# Mutating an antibody Fv against a bacterial DUF2158 domain-containing protein

The target is a bacterial DUF2158 domain-containing protein: MVSKEVYVVGDIVVLRSGGPNMTVNEVITESYKGKDGLCKESYFCQWFVNSRLESGLFSQESLLNMSL

The starting Fv, with heavy (H:) and light (L:) chains each numbered sequentially: VH: QVQLVQSGAEVKKPGSSVKVSCKASGGTIEDSSIGWVRQAPGQGLEWVGSVFPLDGKPNYARKFQGRVTITADKSSNIAYMELTSLRFEDTAVYYCARRRLIDDDDTDRITFFGFDVWGQGTTVTVSS VL: QSALTQPPSASGSPGQSVTISCTGTYNDVGNGYFLSWYQQHAGKVPKLMIFEASKRHSGVPDRFSGSKSGNTASLTVSGLQAEDEADYYCSSLVSGKGRWVFGGGTKLTVL

A model of the two together, with the target as the first chain:
Amino acid sequence: MVSKEVYVVGDIVVLRSGGPNMTVNEVITESYKGKDGLCKESYFCQWFVNSRLESGLFSQESLLNMSL
Amino acid sequence: QVQLVQSGAEVKKPGSSVKVSCKASGGTIEDSSIGWVRQAPGQGLEWVGSVFPLDGKPNYARKFQGRVTITADKSSNIAYMELTSLRFEDTAVYYCARRRLIDDDDTDRITFFGFDVWGQGTTVTVSS
Amino acid sequence: QSALTQPPSASGSPGQSVTISCTGTYNDVGNGYFLSWYQQHAGKVPKLMIFEASKRHSGVPDRFSGSKSGNTASLTVSGLQAEDEADYYCSSLVSGKGRWVFGGGTKLTVL
């Protein structure tokens, strides 16, 4: 059994490529095929850029957990 | 381009079961979610459930939980929906449809498609 | 009840614009990101028109547009043509459940 890194609503995450801290707003449990051929979950995240609320859907593999 | 071809029309008695097939050609279903959506005569679209063929995990509408089984055989490129304990109100056209999430290598964002490829539909008639 | 509410009908004359609404009943559809619109002509299979609330699917004319404000998504058909007469459905992923829901559908009549 492959153990997956799992994020939950309220976690603070950041893209592995950099950028702002984001809040996980929703976990999308419908699976998709990742770049490595494995099943992945995805995360709807939100963050602010100068008072403007931004959002996006990100793969599990693109995120780092910034929560303690 | 992926095309979905479904099995033929069925006439069933109340209390029986039906199993509808959905075969993909022109591509694999392994990288897609296969959903089942029905439409009773003169009525709207109603999602029944979906399966992700890569891991075989289904999700079902609460209304159908316990009566529906949705599976996929990724080696044959066929998805199935079986509905049991049929009732008169299960009379409908049953569609299979594909949707994908596409991971963009350059932006780390995922594109969340809706159901972009639909089968031709299978008419299931429940009649005594 | 359905989580997505649409008006049962809408109408317009050729060349006009018509807007069809899709209102969620709770926050699981409020972000619009998972919202899609489908067109279904009588006797035909549904066709994906809009995904992610506002992005046109390949081959869909630019006179079809989608938008969202709060918990209400809108499909606008501008420059209305006779072939736009069809049923229109919104659909969204129910937040956190892996389950989909469709709106009740809107019959668009071209007068």
């Amino acid at each position: 059994m492959v153990s997956k890194e799992v994020y939950v609503v309220g976690d603070i995450v950041v893209l592995r490529s950099g950028g702002p801290n984001m809040t996980v707003n929703e976990v999308i449990t419908e699976s998709y095929k990742g770049k490595d051929g494995l099943c992945k979950e995805s995360y709807f995240c939100q963050w602010f850029v100068n008072s403007r609320l931004e959002s996006g859907l990100f793969s599990q593999e693109s995120l780092l957990n910034m929560s303690l | 381009q992926v095309q979905l071809v479904q099995s033929g029309a069925e006439v069933k008695k109340p209390g029986s079961s039906v199993k509808v097939s959905c075969k993909a050609s022109g591509g694999t279903i392994e990288d897609s979610s296969i959903g089942w959506v029905r439409q009773a005569p003169g009525q709207g679209l109603e999602w029944v459930g979906s399966v992700f063929p890569l891991d075989g995990k289904p999700n079902y509408a609460r209304k159908f939980q316990g009566r529906v089984t949705i599976t996929a055989d990724k080696s044959s490129n066929i998805a199935y929906m079986e509905l049991t304990s049929l009732r008169f109100e299960d009379t409908a056209v049953y569609y299979c449809a594909r949707r994908r999430l596409i991971d963009d290598d350059d932006t780390d964002r995922i594109t969340f498609f809706g159901f972009d490829v639909w089968g031709q539909g299978t008419t299931v008639t429940v009649s005594s | 009840q359905s989580a997505l509410t649409q008006p049962p009908s809408a109408s317009g004359s050729p060349g006009q614009s018509v807007t069809i609404s899709c209102t969620g009943t709770y926050n699981d559809v409020g972000n619009g990101y998972f919202l899609s619109w489908y067109q279904q002509h009588a006797g035909k299979v549904p066709k994906l028109m809009i995904f992610e609330a506002s992005k046109r699917h390949s081959g869909v004319p630019d006179r079809f547009s989608g938008s969202k404000s709060g918990n209400t998504a809108s499909l606008t058909v501008s420059g209305l043509q006779a072939e736009d007469e069809a049923d229109y459905y919104c659909s969204s992923l129910v937040s956190g459940k892996g389950r989909w829901v469709f709106g009740g559908g809107t019959k668009l009549t071209v007068l």

Every structure and binding outcome here is a computed prediction, and none has been measured in the lab.

## Round 1: H:D108G and L:L93R

We begin in the third loop of each chain. H:D108 hydrogen-bonds to target S17 and rests against S62 (unprefixed residues are always the target's), while L:L93 only grazes I28 and E30.

Predicted affinity rises, and this design becomes the incumbent, our best so far. H:G108 makes a backbone-to-backbone hydrogen bond with S59. L:R93 forms salt bridges with E26 and E30 and lies against I28. A positive charge plausibly suits that acidic patch, but either mutation could be responsible.

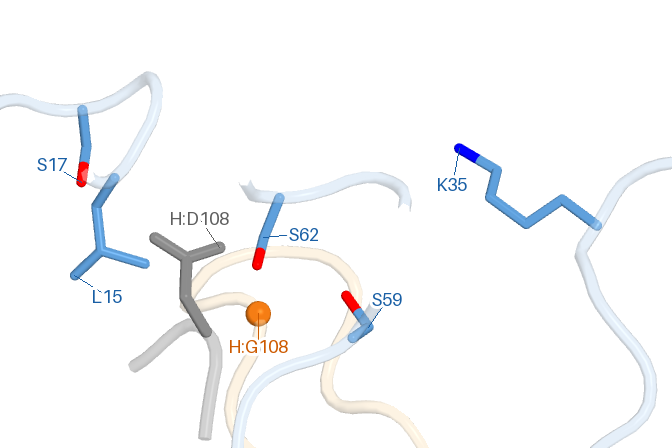
H:D108G near target L15, S17, K35, S59 and S62, with the old side chain gray, the new one orange and the target blue. These views use one predicted model apiece and draw its polar contacts as dashes; the text goes by what most predictions agree on, which may be fewer bonds.

## Round 2: H:G108D and L:G98S

Now we restore the aspartate, replacing the glycine that bonds to S59, and mutate L:G98, which brushes T29 and E30.

Predicted affinity is about the same, so the incumbent stays. H:D108 bonds to S17 again and touches L15, and L:S98 hydrogen-bonds to T29. Unless the serine hides a loss, this suggests the earlier gain owes more to L:L93R.

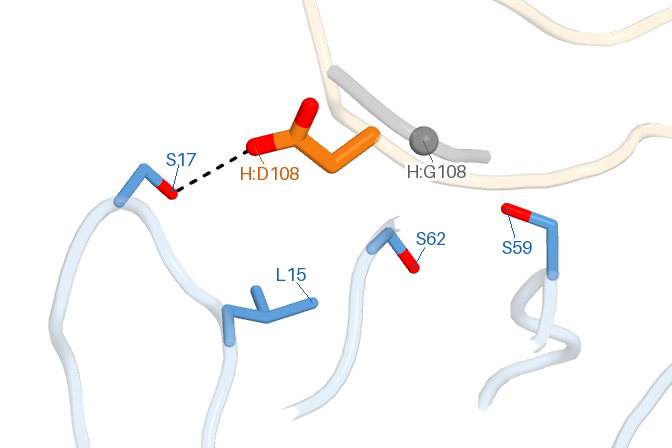
H:G108D with target L15, S17, S59 and S62.

## Round 3: H:L54F and L:R99I

H:L54, in CDR-H2, sits against K33 and C39. L:R99, in CDR-L3, has no lasting contact with the target.

There is no real change in predicted affinity, and neither mutation is kept. H:F54 adds L38 to its neighbours, L:I99 makes no steady contact, and H:D31 slips off K33. Extra bulk against this loop seems to buy little.

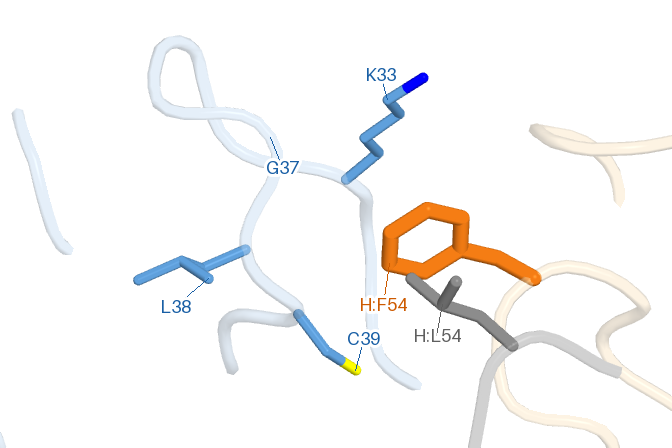
H:L54F with target K33, G37, L38 and C39.

## Round 4: L:Y33I and L:W100Y

In CDR-L1, L:Y33 covers F44, G56 and L57 on the target's strands. In CDR-L3, L:W100 hydrogen-bonds to E30.

The pair gives higher predicted affinity and is carried forward. L:I33 keeps F44 and L57 but loses G56. L:Y100 retains the bond to E30 and also nestles against it. The smaller ring may fit that glutamate better, though we cannot separate the two effects.

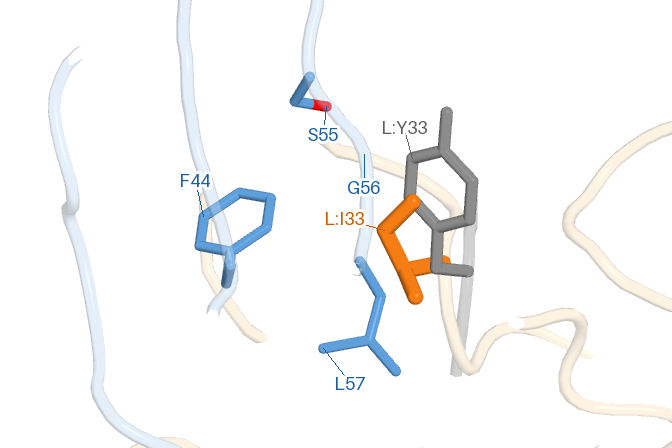
L:Y33I with target F44, S55, G56 and L57.

## Round 5: H:S32F and L:L35A

These residues lie in CDR-H1 and CDR-L1, and neither touches the target steadily.

Predicted affinity rises, giving us a new incumbent. The replacements make no steady contact either, so direct contacts cannot explain it. Nearby, however, H:D31 gains a salt bridge to K33, and H:F52 and H:L54 settle against that lysine. Perhaps the mutations reposition the binder's loops.

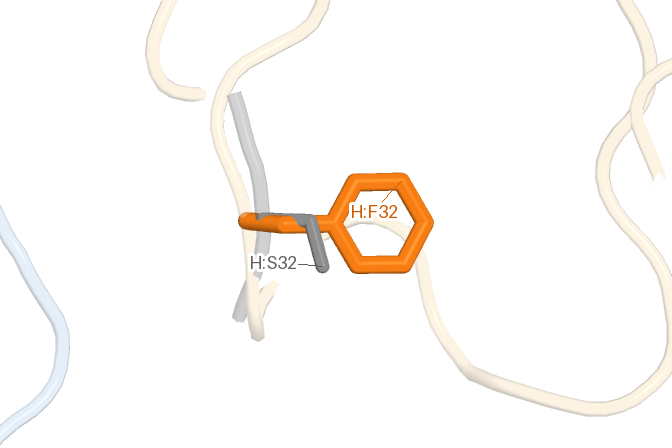
H:S32F, with no target residue close enough to draw.

## Round 6: H:R99M and L:F34M

Here we put methionine in place of H:R99, the CDR-H3 arginine paired with E30, and of L:F34, which leans on I28.

Predicted affinity falls, and we keep the incumbent. H:M99 touches E30 but cannot balance its charge. L:M34 reaches both I28 and L57, while CDR-H2 loses L38. The missing salt bridge is a likely cost, although losing the aromatic ring may also matter.

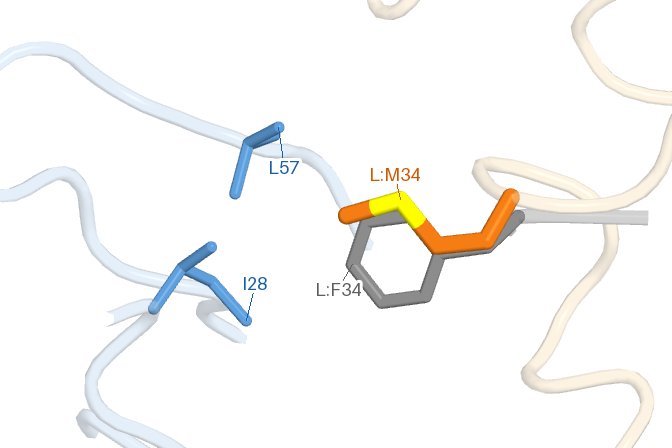
L:F34M with target I28 and L57.

## Round 7: H:D55S and L:G96I

H:D55 hydrogen-bonds to S31, lies against L38 and forms a salt bridge with K40. L:G96, in CDR-L3, just skims E26.

This design's predicted affinity is lower, so it is set aside. H:S55 merely touches E30, L:I96 finds no steady partner, and CDR-H2 again leaves L38. The aspartate may anchor this lysine-rich target loop in a way neutral serine cannot, but replacing a flexible glycine could hurt too.

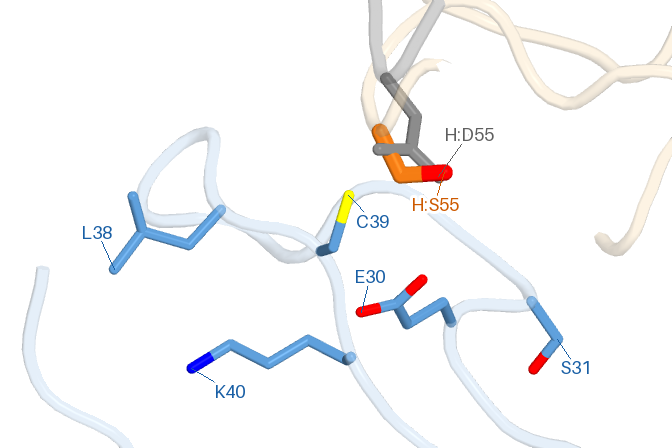
H:D55S with target E30, S31, L38, C39 and K40.

## Round 8: L:I33Y and L:R93H

We revisit two light-chain positions. L:I33 now rests on F44, while L:R93 pairs with E26 and E30 and touches I28.

Predicted affinity is higher, and both mutations stay. L:Y33 spreads across F44, S55 and G56, and neighbouring L:F34 gains F44. L:H93 hydrogen-bonds to E26 and keeps I28. So the arginine's salt bridges appear dispensable, and a polar partner for E26 may suffice. The return of tyrosine also hints that L:W100Y drove round 4.

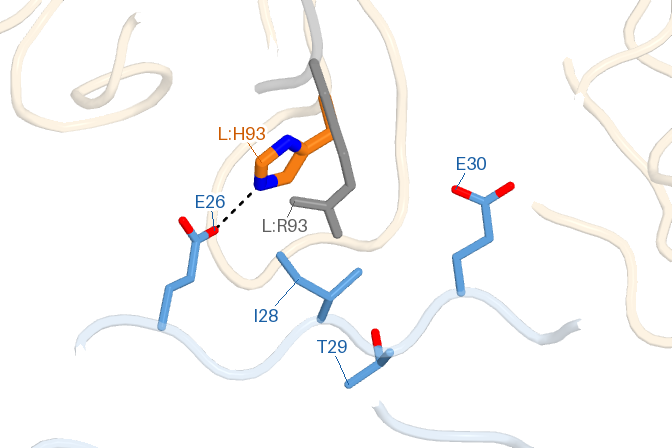
L:R93H with target E26, I28, T29 and E30.

## Round 9: H:L101R and L:G96R

Next come two arginines. One replaces H:L101, which lies against E30 and Y32 from CDR-H3, and the other replaces L:G96, at the edge of E26.

Predicted affinity falls sharply, and the incumbent stands. Yet H:R101 forms a salt bridge with E30, bonds to its backbone and keeps Y32, while L:R96 hydrogen-bonds to N25 and E26. These contacts do not explain the drop. Crowding charges beside H:R99 or losing the glycine's flexibility might.

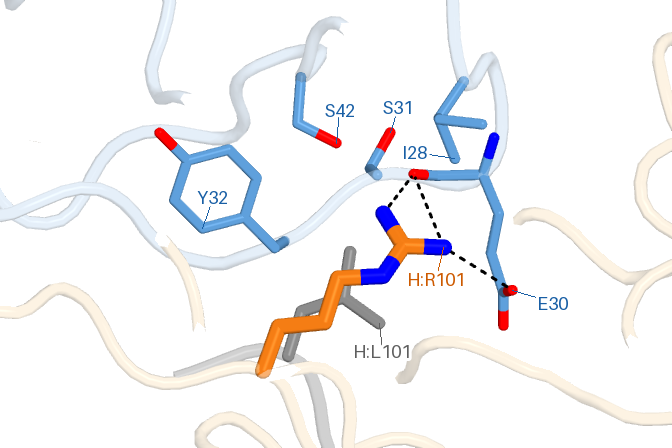
H:L101R with target I28, E30, S31, Y32 and S42.

## Round 10: H:D31T and H:D103F

H:D31 holds K33 in a salt bridge. H:D103, in CDR-H3, sits near the like charge of E61.

The result is much lower predicted affinity, and both mutations are dropped. H:F103 removes the repulsion and settles against Y32, K35 and S59. But H:T31 has no steady contact, H:F52 loses K33, and H:L101 loses Y32. Releasing K33, or disturbing the fit around Y32, may outweigh the new packing.

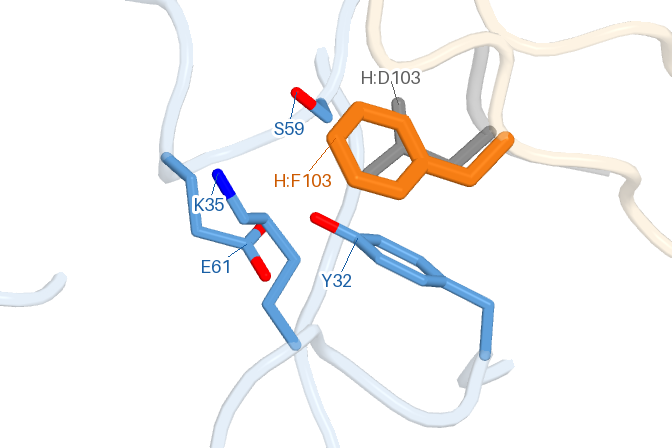
H:D103F with target Y32, K35, S59 and E61.

## Round 11: H:R99E and H:L101W

Both mutations face E30, which H:R99 meets with a salt bridge and H:L101 packs against, along with Y32.

Predicted affinity falls a long way, leaving the incumbent in place. H:E99 has no steady contact, and H:W101 keeps only Y32. Light-chain contacts with I28, F44 and S55 also loosen. An acid facing an acid probably repels, and tryptophan may be too large here.

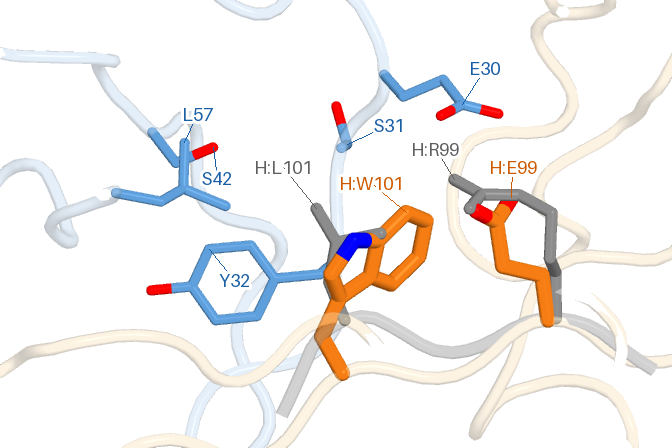
H:L101W and H:R99E with target E30, S31, Y32, S42 and L57.

## Round 12: H:S33N and H:I110L

H:S33, in CDR-H1, is only just within reach of E30. H:I110, in CDR-H3, packs against Y32, L57, F58 and S59, and its backbone bonds to that of L57.

Predicted affinity rises, and this becomes the incumbent. Both replacements keep the same contacts, so those offer little explanation. Elsewhere, L:F34 gains L57, and H:D103 no longer sits close to E61. Leucine's different branching might let the loop seat better, but the asparagine could also contribute.

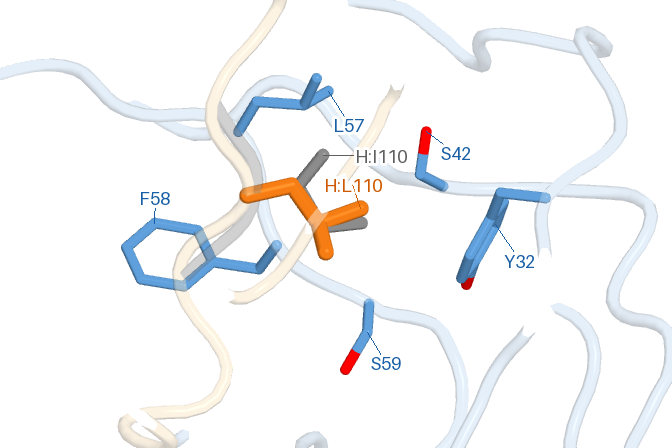
H:I110L with target Y32, S42, L57, F58 and S59.

## Round 13: H:R109M and L:Y33F

H:R109, in CDR-H3, hydrogen-bonds to the backbone of S55 and lies along F58. L:Y33 covers F44 and G56.

Predicted affinity is far lower, so neither is adopted. H:M109 keeps F58 but loses the bond, L:F33 keeps only F44, and CDR-H2 slides from L38 to C39. Both mutations strip polar groups from beside the same strand, where greasy contact alone may be insufficient.

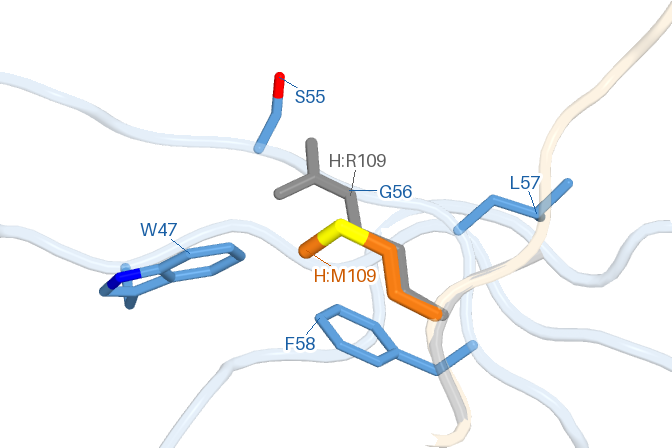
H:R109M with target W47, S55, G56, L57 and F58.

## Round 14: H:D55G and H:G108S

One mutation removes the aspartate that engages S31, L38 and K40. The other adds a side chain to the glycine bonded to S59.

We see a steep fall in predicted affinity and keep the incumbent. H:G55 scarcely reaches E30 and C39, and H:S108 touches L15 without the S59 bond. Since round 2 tolerates losing that bond, the missing H:D55 is the likelier cause.

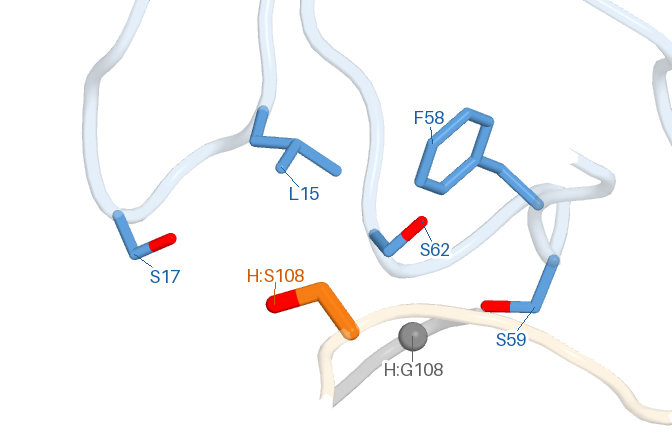
H:G108S with target L15, S17, F58, S59 and S62.

## Round 15: H:R99T and H:R109I

This round replaces two CDR-H3 arginines: H:R99, paired with E30, and H:R109, which holds S55 and F58.

Predicted affinity comes out much lower, and the design is discarded. H:T99 hydrogen-bonds to E30, as does H:N33, but neither supplies a charge. H:I109 keeps F58 and, like methionine, cannot bond to S55. Either loss could matter, and both fit the earlier results at these positions.

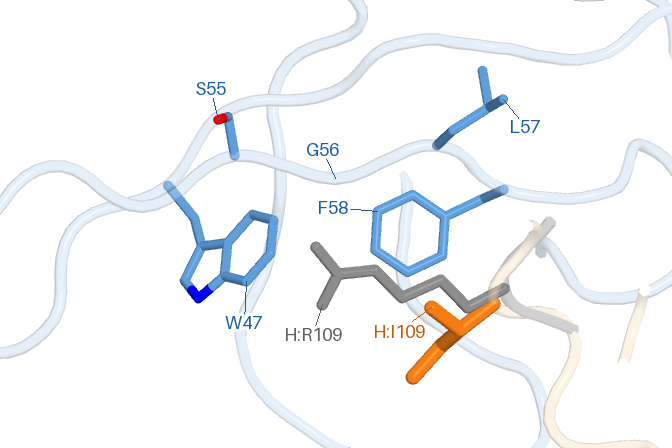
H:R109I with target W47, S55, G56, L57 and F58.

## Round 16: H:L54W and H:D55L

In CDR-H2, H:L54 rests on K33 and L38, beside H:D55 and its bonds to S31 and K40.

Predicted affinity falls heavily, and the incumbent is unchanged. H:W54 spreads over K33, G37, L38 and C39, but H:L55 touches only C39. Phenylalanine is tolerated at H:54, so the lost aspartate is the stronger suspect, though tryptophan's bulk may add to the cost.

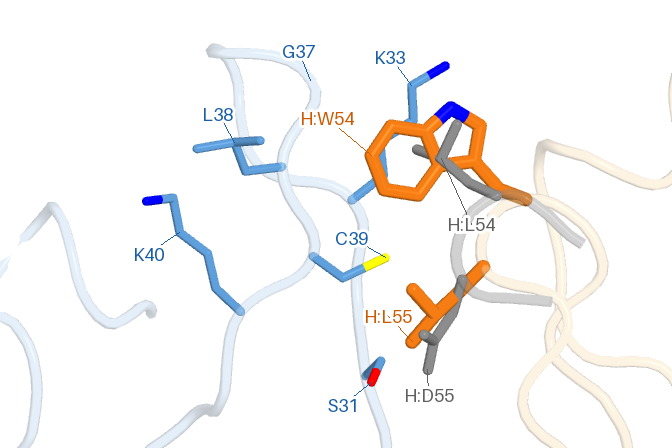
H:L54W and H:D55L with target S31, K33, G37, L38, C39 and K40.

## The final design and what the target wants

The best design overall comes from round 12: VH: QVQLVQSGAEVKKPGSSVKVSCKASGGTIEDFNIGWVRQAPGQGLEWVGSVFPLDGKPNYARKFQGRVTITADKSSNIAYMELTSLRFEDTAVYYCARRRLIDDDDTGRLTFFGFDVWGQGTTVTVSS VL: QSALTQPPSASGSPGQSVTISCTGTYNDVGNGYFASWYQQHAGKVPKLMIFEASKRHSGVPDRFSGSKSGNTASLTVSGLQAEDEADYYCSSHVSGKGRYVFGGGTKLTVL

It carries H:S32F, H:S33N, H:D108G, H:I110L, L:L35A, L:L93H and L:W100Y. Its predicted affinity is far higher than that of the start, and its interface is modelled with confidence.

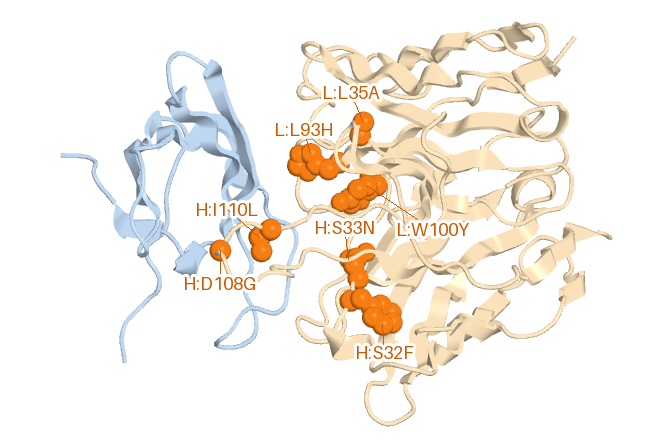
The final complex, with the target pale blue, the binder pale orange and side chains that differ from the start as orange spheres.

Because the mutations come in pairs, lessons about single positions remain inferences.

On the target's charged loop, the predictions favor matching charges: H:R99 for E30, H:D31 for K33, and H:D55 for K40 and S31. H:F52 and H:L54 supply packing around K33 and L38. Neutral polar rings suit the acidic edge, with L:H93 at E26 and L:Y100 at E30.

Across the strands and Y32, they favor moderate hydrophobic side chains at H:L101 and H:L110, and aromatics at H:F112, L:Y33 and L:F34, together covering I28, F44, L57 and F58. Hydrogen bonds to the target's backbone complete the fit, from the H:R109 side chain to S55 and from the backbones of H:L110 and H:G108 to L57 and S59.

They disfavor replacing H:D55, H:R99 or H:R109, since every design that does so has lower predicted affinity, and likewise putting larger side chains at H:101 or L:96. Above all, they argue against giving up a well-placed charge or hydrogen bond just to add packing.